Student: How does a small binder cover a surface where greasy leucines and phenylalanines lie among arginines and lysines? The target is a YfiR family protein from Rhizobacter sp.: MSVIARRWTRLLALLAALGAAPAWAVDPQELKAAIVFNLLLFVEWPADAVAGSTVSLVLCVSPSNALNAPLKALQGRPVRSQLLDVRELPAGASRAVCHAVYLDAADTARQAGAKLELAAMALVISDDVESPSPQSAIVLRHVGGRMGFDVNLEAARQARLQFSSKLLRLARRVNDR

The starting minibinder is: MRYSREDFGDMTDEEFYREMFEEGYASVRNDPELARAYRSIKSDDPEEAFAKFFKFLKEYKFN

In silico complex, binder last:
Amino acid sequence: MSVIARRWTRLLALLAALGAAPAWAVDPQELKAAIVFNLLLFVEWPADAVAGSTVSLVLCVSPSNALNAPLKALQGRPVRSQLLDVRELPAGASRAVCHAVYLDAADTARQAGAKLELAAMALVISDDVESPSPQSAIVLRHVGGRMGFDVNLEAARQARLQFSSKLLRLARRVNDR
Amino acid sequence: MRYSREDFGDMTDEEFYREMFEEGYASVRNDPELARAYRSIKSDDPEEAFAKFFKFLKEYKFN
Repeated sequence: MSVIARRWTRLLALLAALGAAPAWAVDPQELKAAIVFNLLLFVEWPADAVAGSTVSLVLCVSPSNALNAPLKALQGRPVRSQLLDVRELPAGASRAVCHAVYLDAADTARQAGAKLELAAMALVISDDVESPSPQSAIVLRHVGGRMGFDVNLEAARQARLQFSSKLLRLARRVNDR
Repeated sequence: MRYSREDFGDMTDEEFYREMFEEGYASVRNDPELARAYRSIKSDDPEEAFAKFFKFLKEYKFN
């Protein structure tokens, strides 16, 4: 009897803990950050993409971008043989030195207006915007309550990025233009 | 190139999140506490699973 009572007590505690963590705790920006982090695992940069940065994989995001805080929470986490280094994308016109860049709508507008210039070999990941940058090799998409991404192979080719075949199978759409 | 165009891969949401999580696990397998947490994440909703993983990763403190 005591063993059965202890099992029910632990089961009730586990159920109570599950009931105390409501679904409203799912932050859409944290979900996007988790997806962005995992996407980095499928990409290989050319050896000369960012000179001297063999220890760090540099991901840039604007201070005002909603992903800034959740991505910075992943600072120092491993991405294969490198460590994630989350840096701020400059607010003004300047060339950023980043392996990857996450762009929101405001960043996209700054780039279109020539107020933001990105390195040619950067992996550009765009938020779900209507008219993403031509440099965006990956575009997050939220369709029918689902989060996915599209791939632009022309942008990846121009950046000399190698995408794993698994990334392409995971993509909602793969455009070759 | 042998990539299909629009509507590439009729992958279900479950298949998508399973594949994404498996690659993330491979990335952190040399950290036993993260690897155990990754494998213990359970949810019928794949997006909730990502959010739980992100929450754990953010809150986990390396010693």

Tutor: It has to bury nonpolar surface without stranding polar groups. All structures and outcomes here come from prediction, so real binding may differ.

Student: Binder Ser27, in the first helix, rests against target Leu41. What does S27N do?

Tutor: It brings a large predicted gain and becomes the best design so far. Asn27 keeps Leu41 and hydrogen-bonds to the target backbone at Pro78 and Arg80. Its longer amide probably reaches groups that serine cannot.

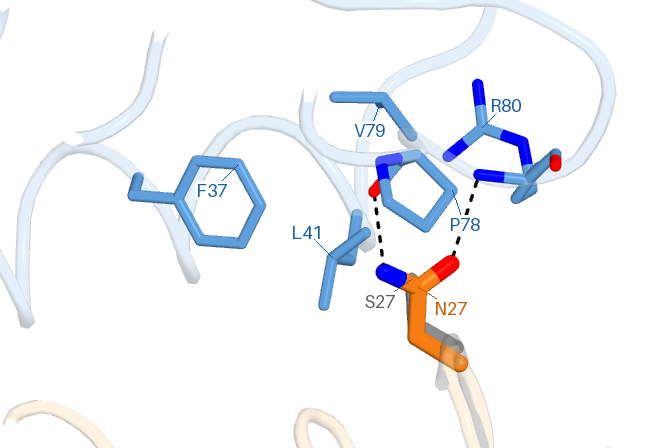
S27N near target Leu41, Pro78 and Arg80, with the old side chain gray, the new one orange and target residues blue. These views use one predicted model apiece and draw its polar contacts as dashes; the text goes by what most predictions agree on, which may be fewer bonds.

Student: What about E23D with F50A? Binder Glu23 touches target Leu41 and Phe42 and pairs with Lys166, while binder Phe50 covers target Leu31, Ala34, Ile35 and Asn38.

Tutor: The predicted effect is strongly negative, with no reliable placement of the binder. Shortening the acid or removing the ring could each be responsible.

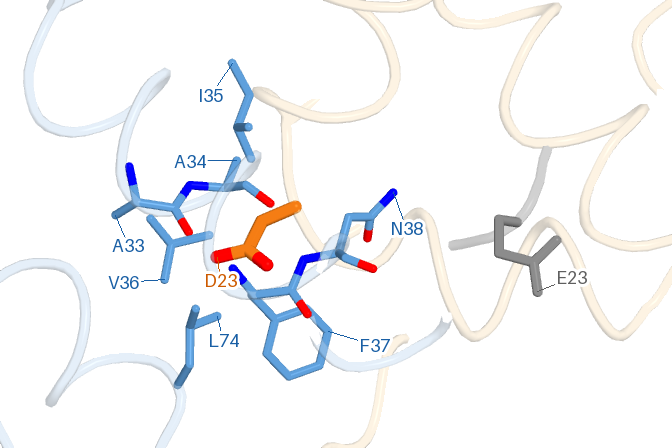
The E23D variant overlaid on the earlier pose, near target Ala34, Ile35 and Asn38.

Student: Binder Met1 has no stable contact. And M1R?

Tutor: Essentially no predicted change, so methionine stays. Arg1 meets target Asp176 but also approaches the like-charged Arg157, which may cancel any benefit.

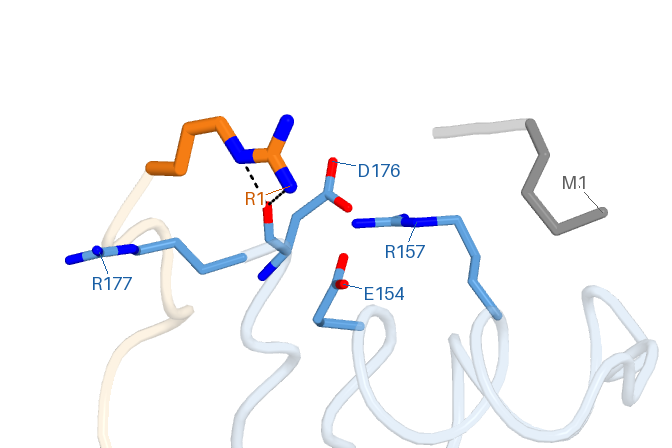
M1R near target Arg157 and Asp176, with the old binder overlaid on the new pose.

Student: How do E19A and L57P fare? Binder Glu19 touches target Leu170; binder Leu57 contacts target Phe37 and Arg77, bonding to the latter through the backbone.

Tutor: They give a large predicted loss and an uncertain pose. Proline may disrupt the third helix, though its effect cannot be separated from alanine's.

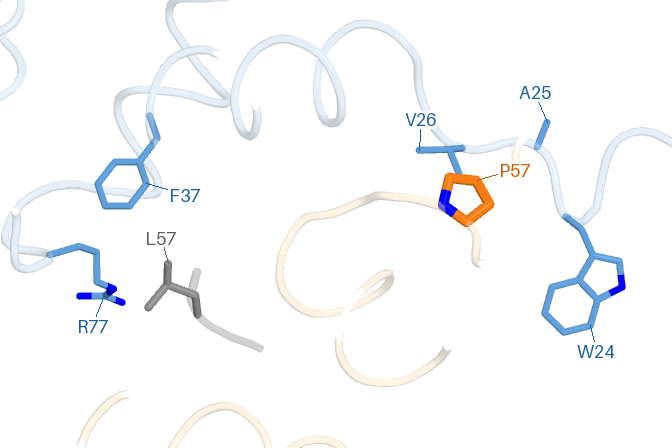
L57P near target Phe37 and Arg77, overlaid on the earlier pose.

Student: Suppose N27S replaces the binder's hydrogen-bonding asparagine, while F54Y alters a ring lying on target Ala34, Phe37 and Asn38?

Tutor: The predicted effect is neutral, and neither is kept. The binder shifts and Ser27 only grazes the target. Tyr54 contacts target Glu30, Ala33, Pro70 and Leu74 and bonds to Pro70's backbone, plausibly compensating for the missing amide.

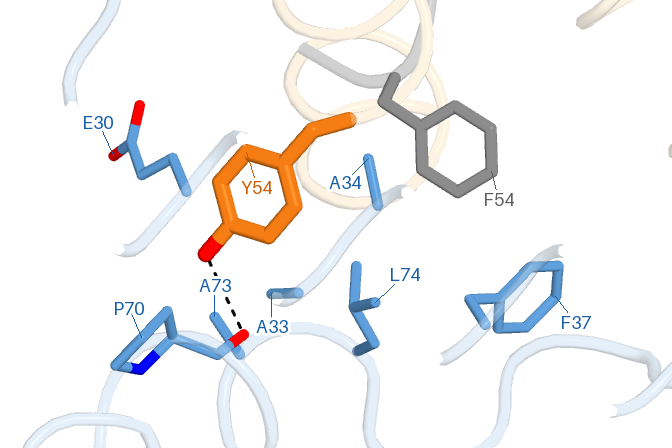
F54Y near target Glu30, Ala33, Pro70 and Leu74.

Student: What of Y3L, G24Q and N27Y? Binder Tyr3 touches target Leu153 and Val174, binder Gly24 skims target Asn38 and Leu41, and binder Asn27 has its backbone partners.

Tutor: A large loss is predicted. Leu3 retains only Val174, and Gln24 meets Asn38. Tyr27 lies against target Leu41, Pro78 and Arg80 without the hydrogen bonds, suggesting that bulk is a poor substitute, although all three mutations may contribute.

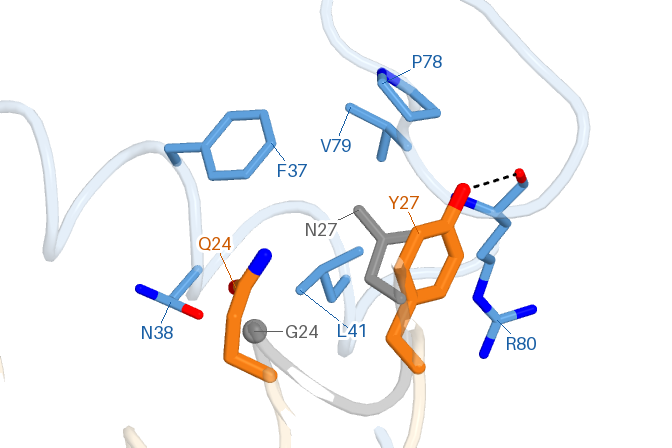
N27Y and G24Q near target Asn38, Leu41, Pro78 and Arg80.

Student: And Y3D, E23H and N27T, replacing that same binder tyrosine, the acid paired with target Lys166, and the asparagine?

Tutor: The predicted effect is sharply negative, leaving no dependable pose. Ring packing, a salt bridge and hydrogen bonds are probably all compromised.

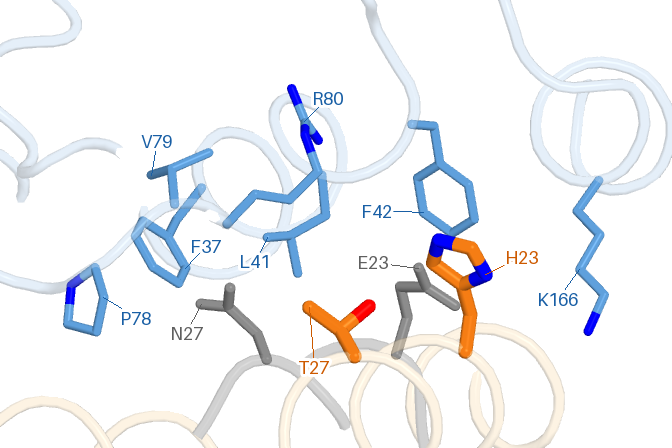
E23H and N27T near target Leu41, Phe42, Pro78, Arg80 and Lys166.

Student: Binder Gly24 hardly meets the target, and binder Phe62 lies on target Arg77 and Pro78. What happens with G24F and F62L?

Tutor: There is a large predicted loss. Phe24 reaches target Phe37 and Leu41, but the binder moves, Leu62 touches only target Gly76, and binder Met20 loses its backbone bond to target Asn38. The new ring may be too bulky, or the old one missed.

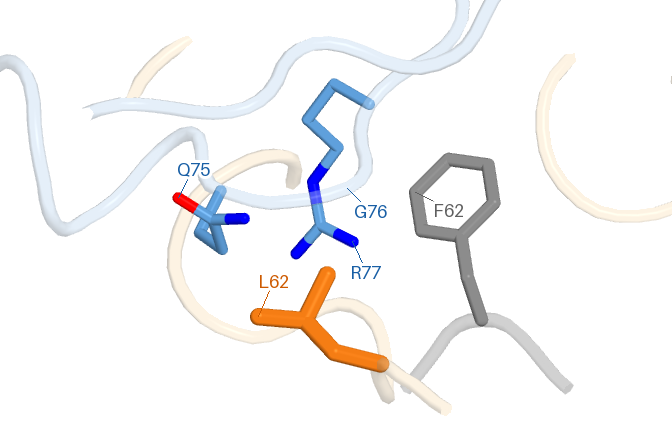
F62L near target Gly76 and Arg77, with the old binder overlaid on the new pose.

Student: Binder Tyr17 touches just target Leu31. What about Y17L?

Tutor: Alone, it causes a large predicted loss, and the binder has no trustworthy position. One contact hardly explains that; perhaps the ring also supports the binder's fold.

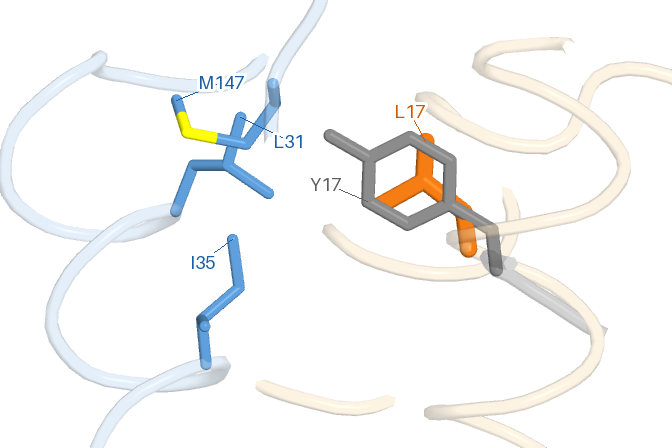
Y17L near target Leu31, Ile35 and Met147.

Student: What comes of R5K with G24A? Binder Arg5 brushes target Arg172, and binder Gly24 brushes target Asn38 and Leu41.

Tutor: The predicted effect is positive, making this the best design so far. Lys5 contacts target Ala171 and Arg172 and bonds to the backbone of Arg169 and Ala171. Ala24 still makes little contact but may steady its helix. Either could account for the gain.

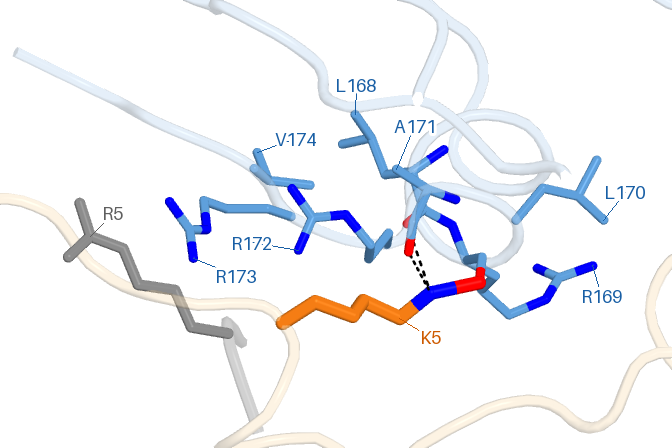
R5K near target Arg169, Ala171 and Arg172.

Student: Binder Tyr3 now touches target Val174 and Asp176. What if Y3F accompanies N27S, which replaces the amide bonded to target Pro78 and Arg80?

Tutor: The pair gives a large predicted loss and no settled pose. Serine's disadvantage fits the earlier comparison, so the missing tyrosine hydroxyl need not be the cause.

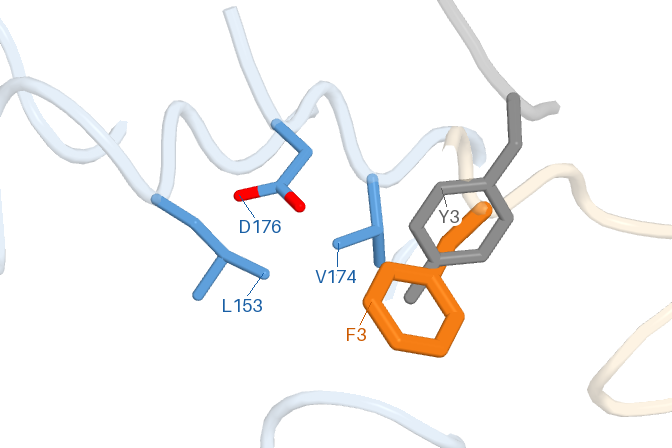
Y3F near target Leu153, Val174 and Asp176.

Student: And E23Y with F62L, changing the binder's partner for target Lys166 and its ring on target Arg77 and Pro78?

Tutor: The predicted effect is heavily negative. In a shifted pose, Tyr23 keeps target Leu41 and Phe42 and bonds to Leu41's backbone, while binder Glu19 takes over Lys166. Leu62 keeps only Arg77. These arrangements apparently cannot replace the originals.

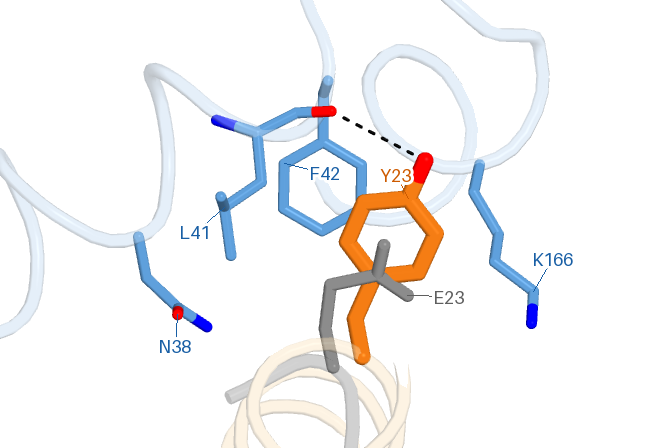
E23Y near target Leu41, Phe42 and Lys166.

Student: Binder Tyr60 makes a backbone hydrogen bond to target Arg77. How does Y60D do?

Tutor: It yields a predicted loss. Asp60 has no lasting target contact, despite the positively charged arginine. Aspartate may favor a different loop shape or prefer water.

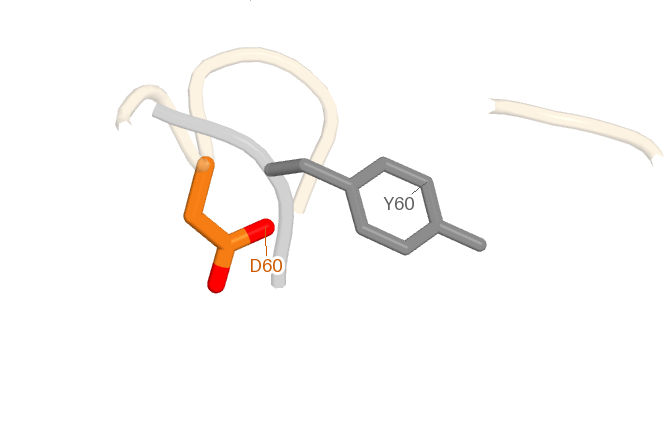
Y60D, with the old binder overlaid on the new pose and no target residue near enough to draw.

Student: What about M11V, A51I and Y60A? Binder Met11 touches target Leu170 and has a backbone bond to Arg146, binder Ala51 touches target Val26, and binder Tyr60 bonds to target Arg77.

Tutor: Together they produce a predicted gain and become the best design so far. Val11 keeps Leu170 but loses the bond, Ile51 adds target Leu31, and Ala60 preserves the Arg77 bond, which evidently needs no ring. Fuller nonpolar packing may help, but no mutation is isolated.

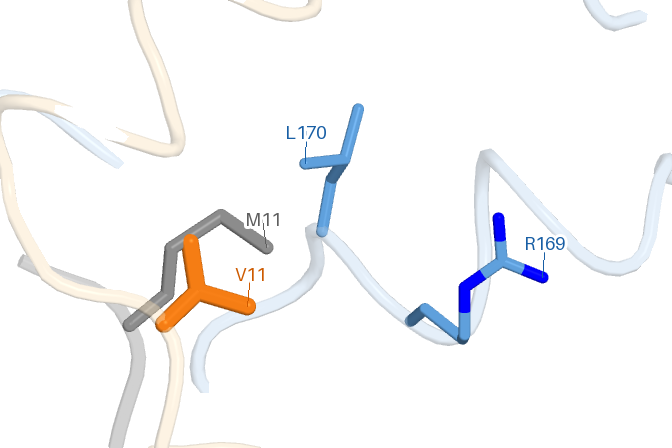
M11V near target Arg169 and Leu170.

Student: Consider S4D, N27S and F62P. Binder Ser4 has no regular partner, binder Asn27 bonds to target Pro78 and Arg80, and binder Phe62 covers target Arg77 and Pro78.

Tutor: That is a large predicted loss. Asp4 finds no partner either, Ser27 keeps only target Leu41, and Pro62 only Arg77. Binder Lys58 also loses its backbone bond to Arg77, so a looser hold on this strand is a plausible cause.

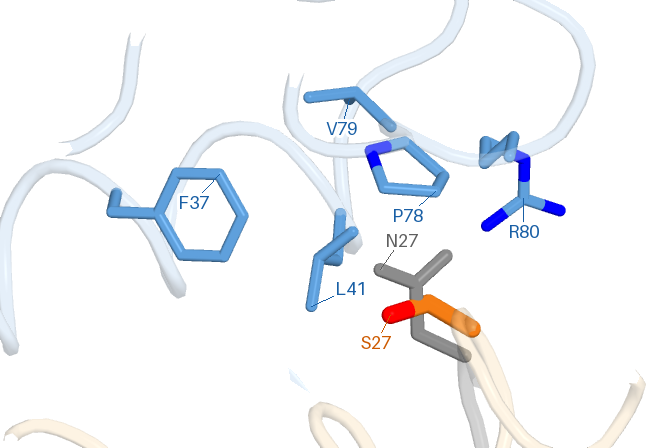
N27S near target Leu41, Pro78 and Arg80.

Student: And R2K, K58L and F62P? Binder Arg2 lies against the like-charged target Arg173. Binder Lys58 pairs with target Glu30, touches Ala73 and Leu74, and bonds to Arg77, where binder Phe62 rests.

Tutor: The predicted effect is strongly negative, and the placement becomes uncertain. Leucine cannot form the salt bridge and proline lacks the aromatic face, but their shares are unknown.

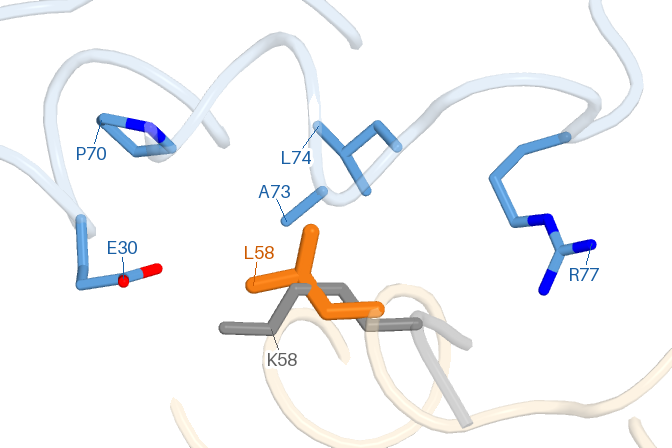
K58L near target Glu30, Ala73, Leu74 and Arg77, overlaid on the earlier pose.

Student: Binder Val11 sits on target Leu170. What does V11Q do?

Tutor: A loss is predicted. Gln11 makes backbone-involving hydrogen bonds with target Arg146 and Arg169, but gives up Leu170, and binder Phe8 leaves target Val174. Nonpolar packing seems worth more here than the added bonds.

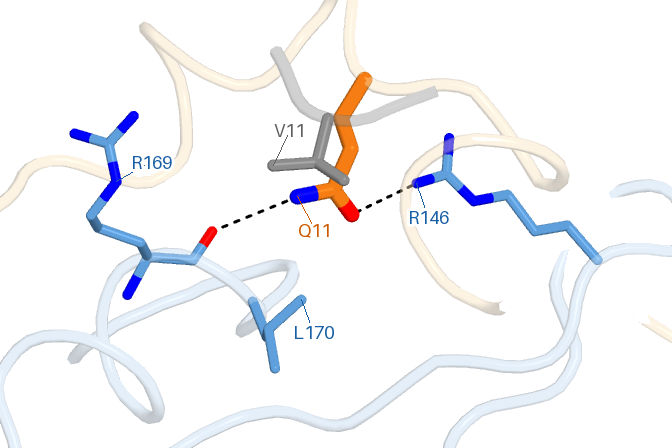
V11Q near target Arg146, Arg169 and Leu170.

Student: Which design is best overall?

Tutor: The one carrying R5K, M11V, G24A, S27N, A51I and Y60A. It shows a large predicted gain over the start and a confidently modelled interface, although Lys5's earlier contacts do not persist: MRYSKEDFGDVTDEEFYREMFEEAYANVRNDPELARAYRSIKSDDPEEAFIKFFKFLKEAKFN

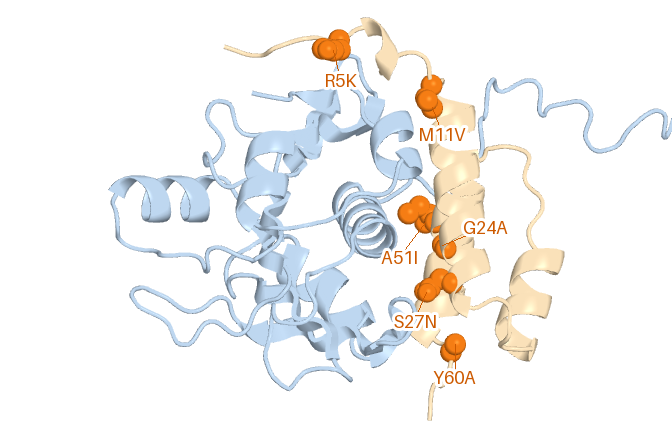
The final complex, with the target pale blue, the binder pale orange and side chains that differ from the start as orange spheres.

Student: So what does this target want?

Tutor: The predictions favor a nonpolar center with well-placed polar edges. Binder Met20, Phe50, Ile51, Phe54 and Leu57 cover the target helix around Leu31 to Phe42, while binder Val11 and Phe16 cover target Leu170. Single mutations support asparagine at binder position 27, bonding to the target backbone, tyrosine at 17, and a nonpolar side chain at 11.

With less direct evidence, they favor binder Asp13, Glu23 and Lys58 opposite target Arg146, Lys166 and Glu30, a small residue at 24, and phenylalanine at 62 against target Arg77 and Pro78. They disfavor leucine at 17, glutamine at 11 and aspartate at 60, as well as the combinations that put bulk at 24 or proline at 57 or 62.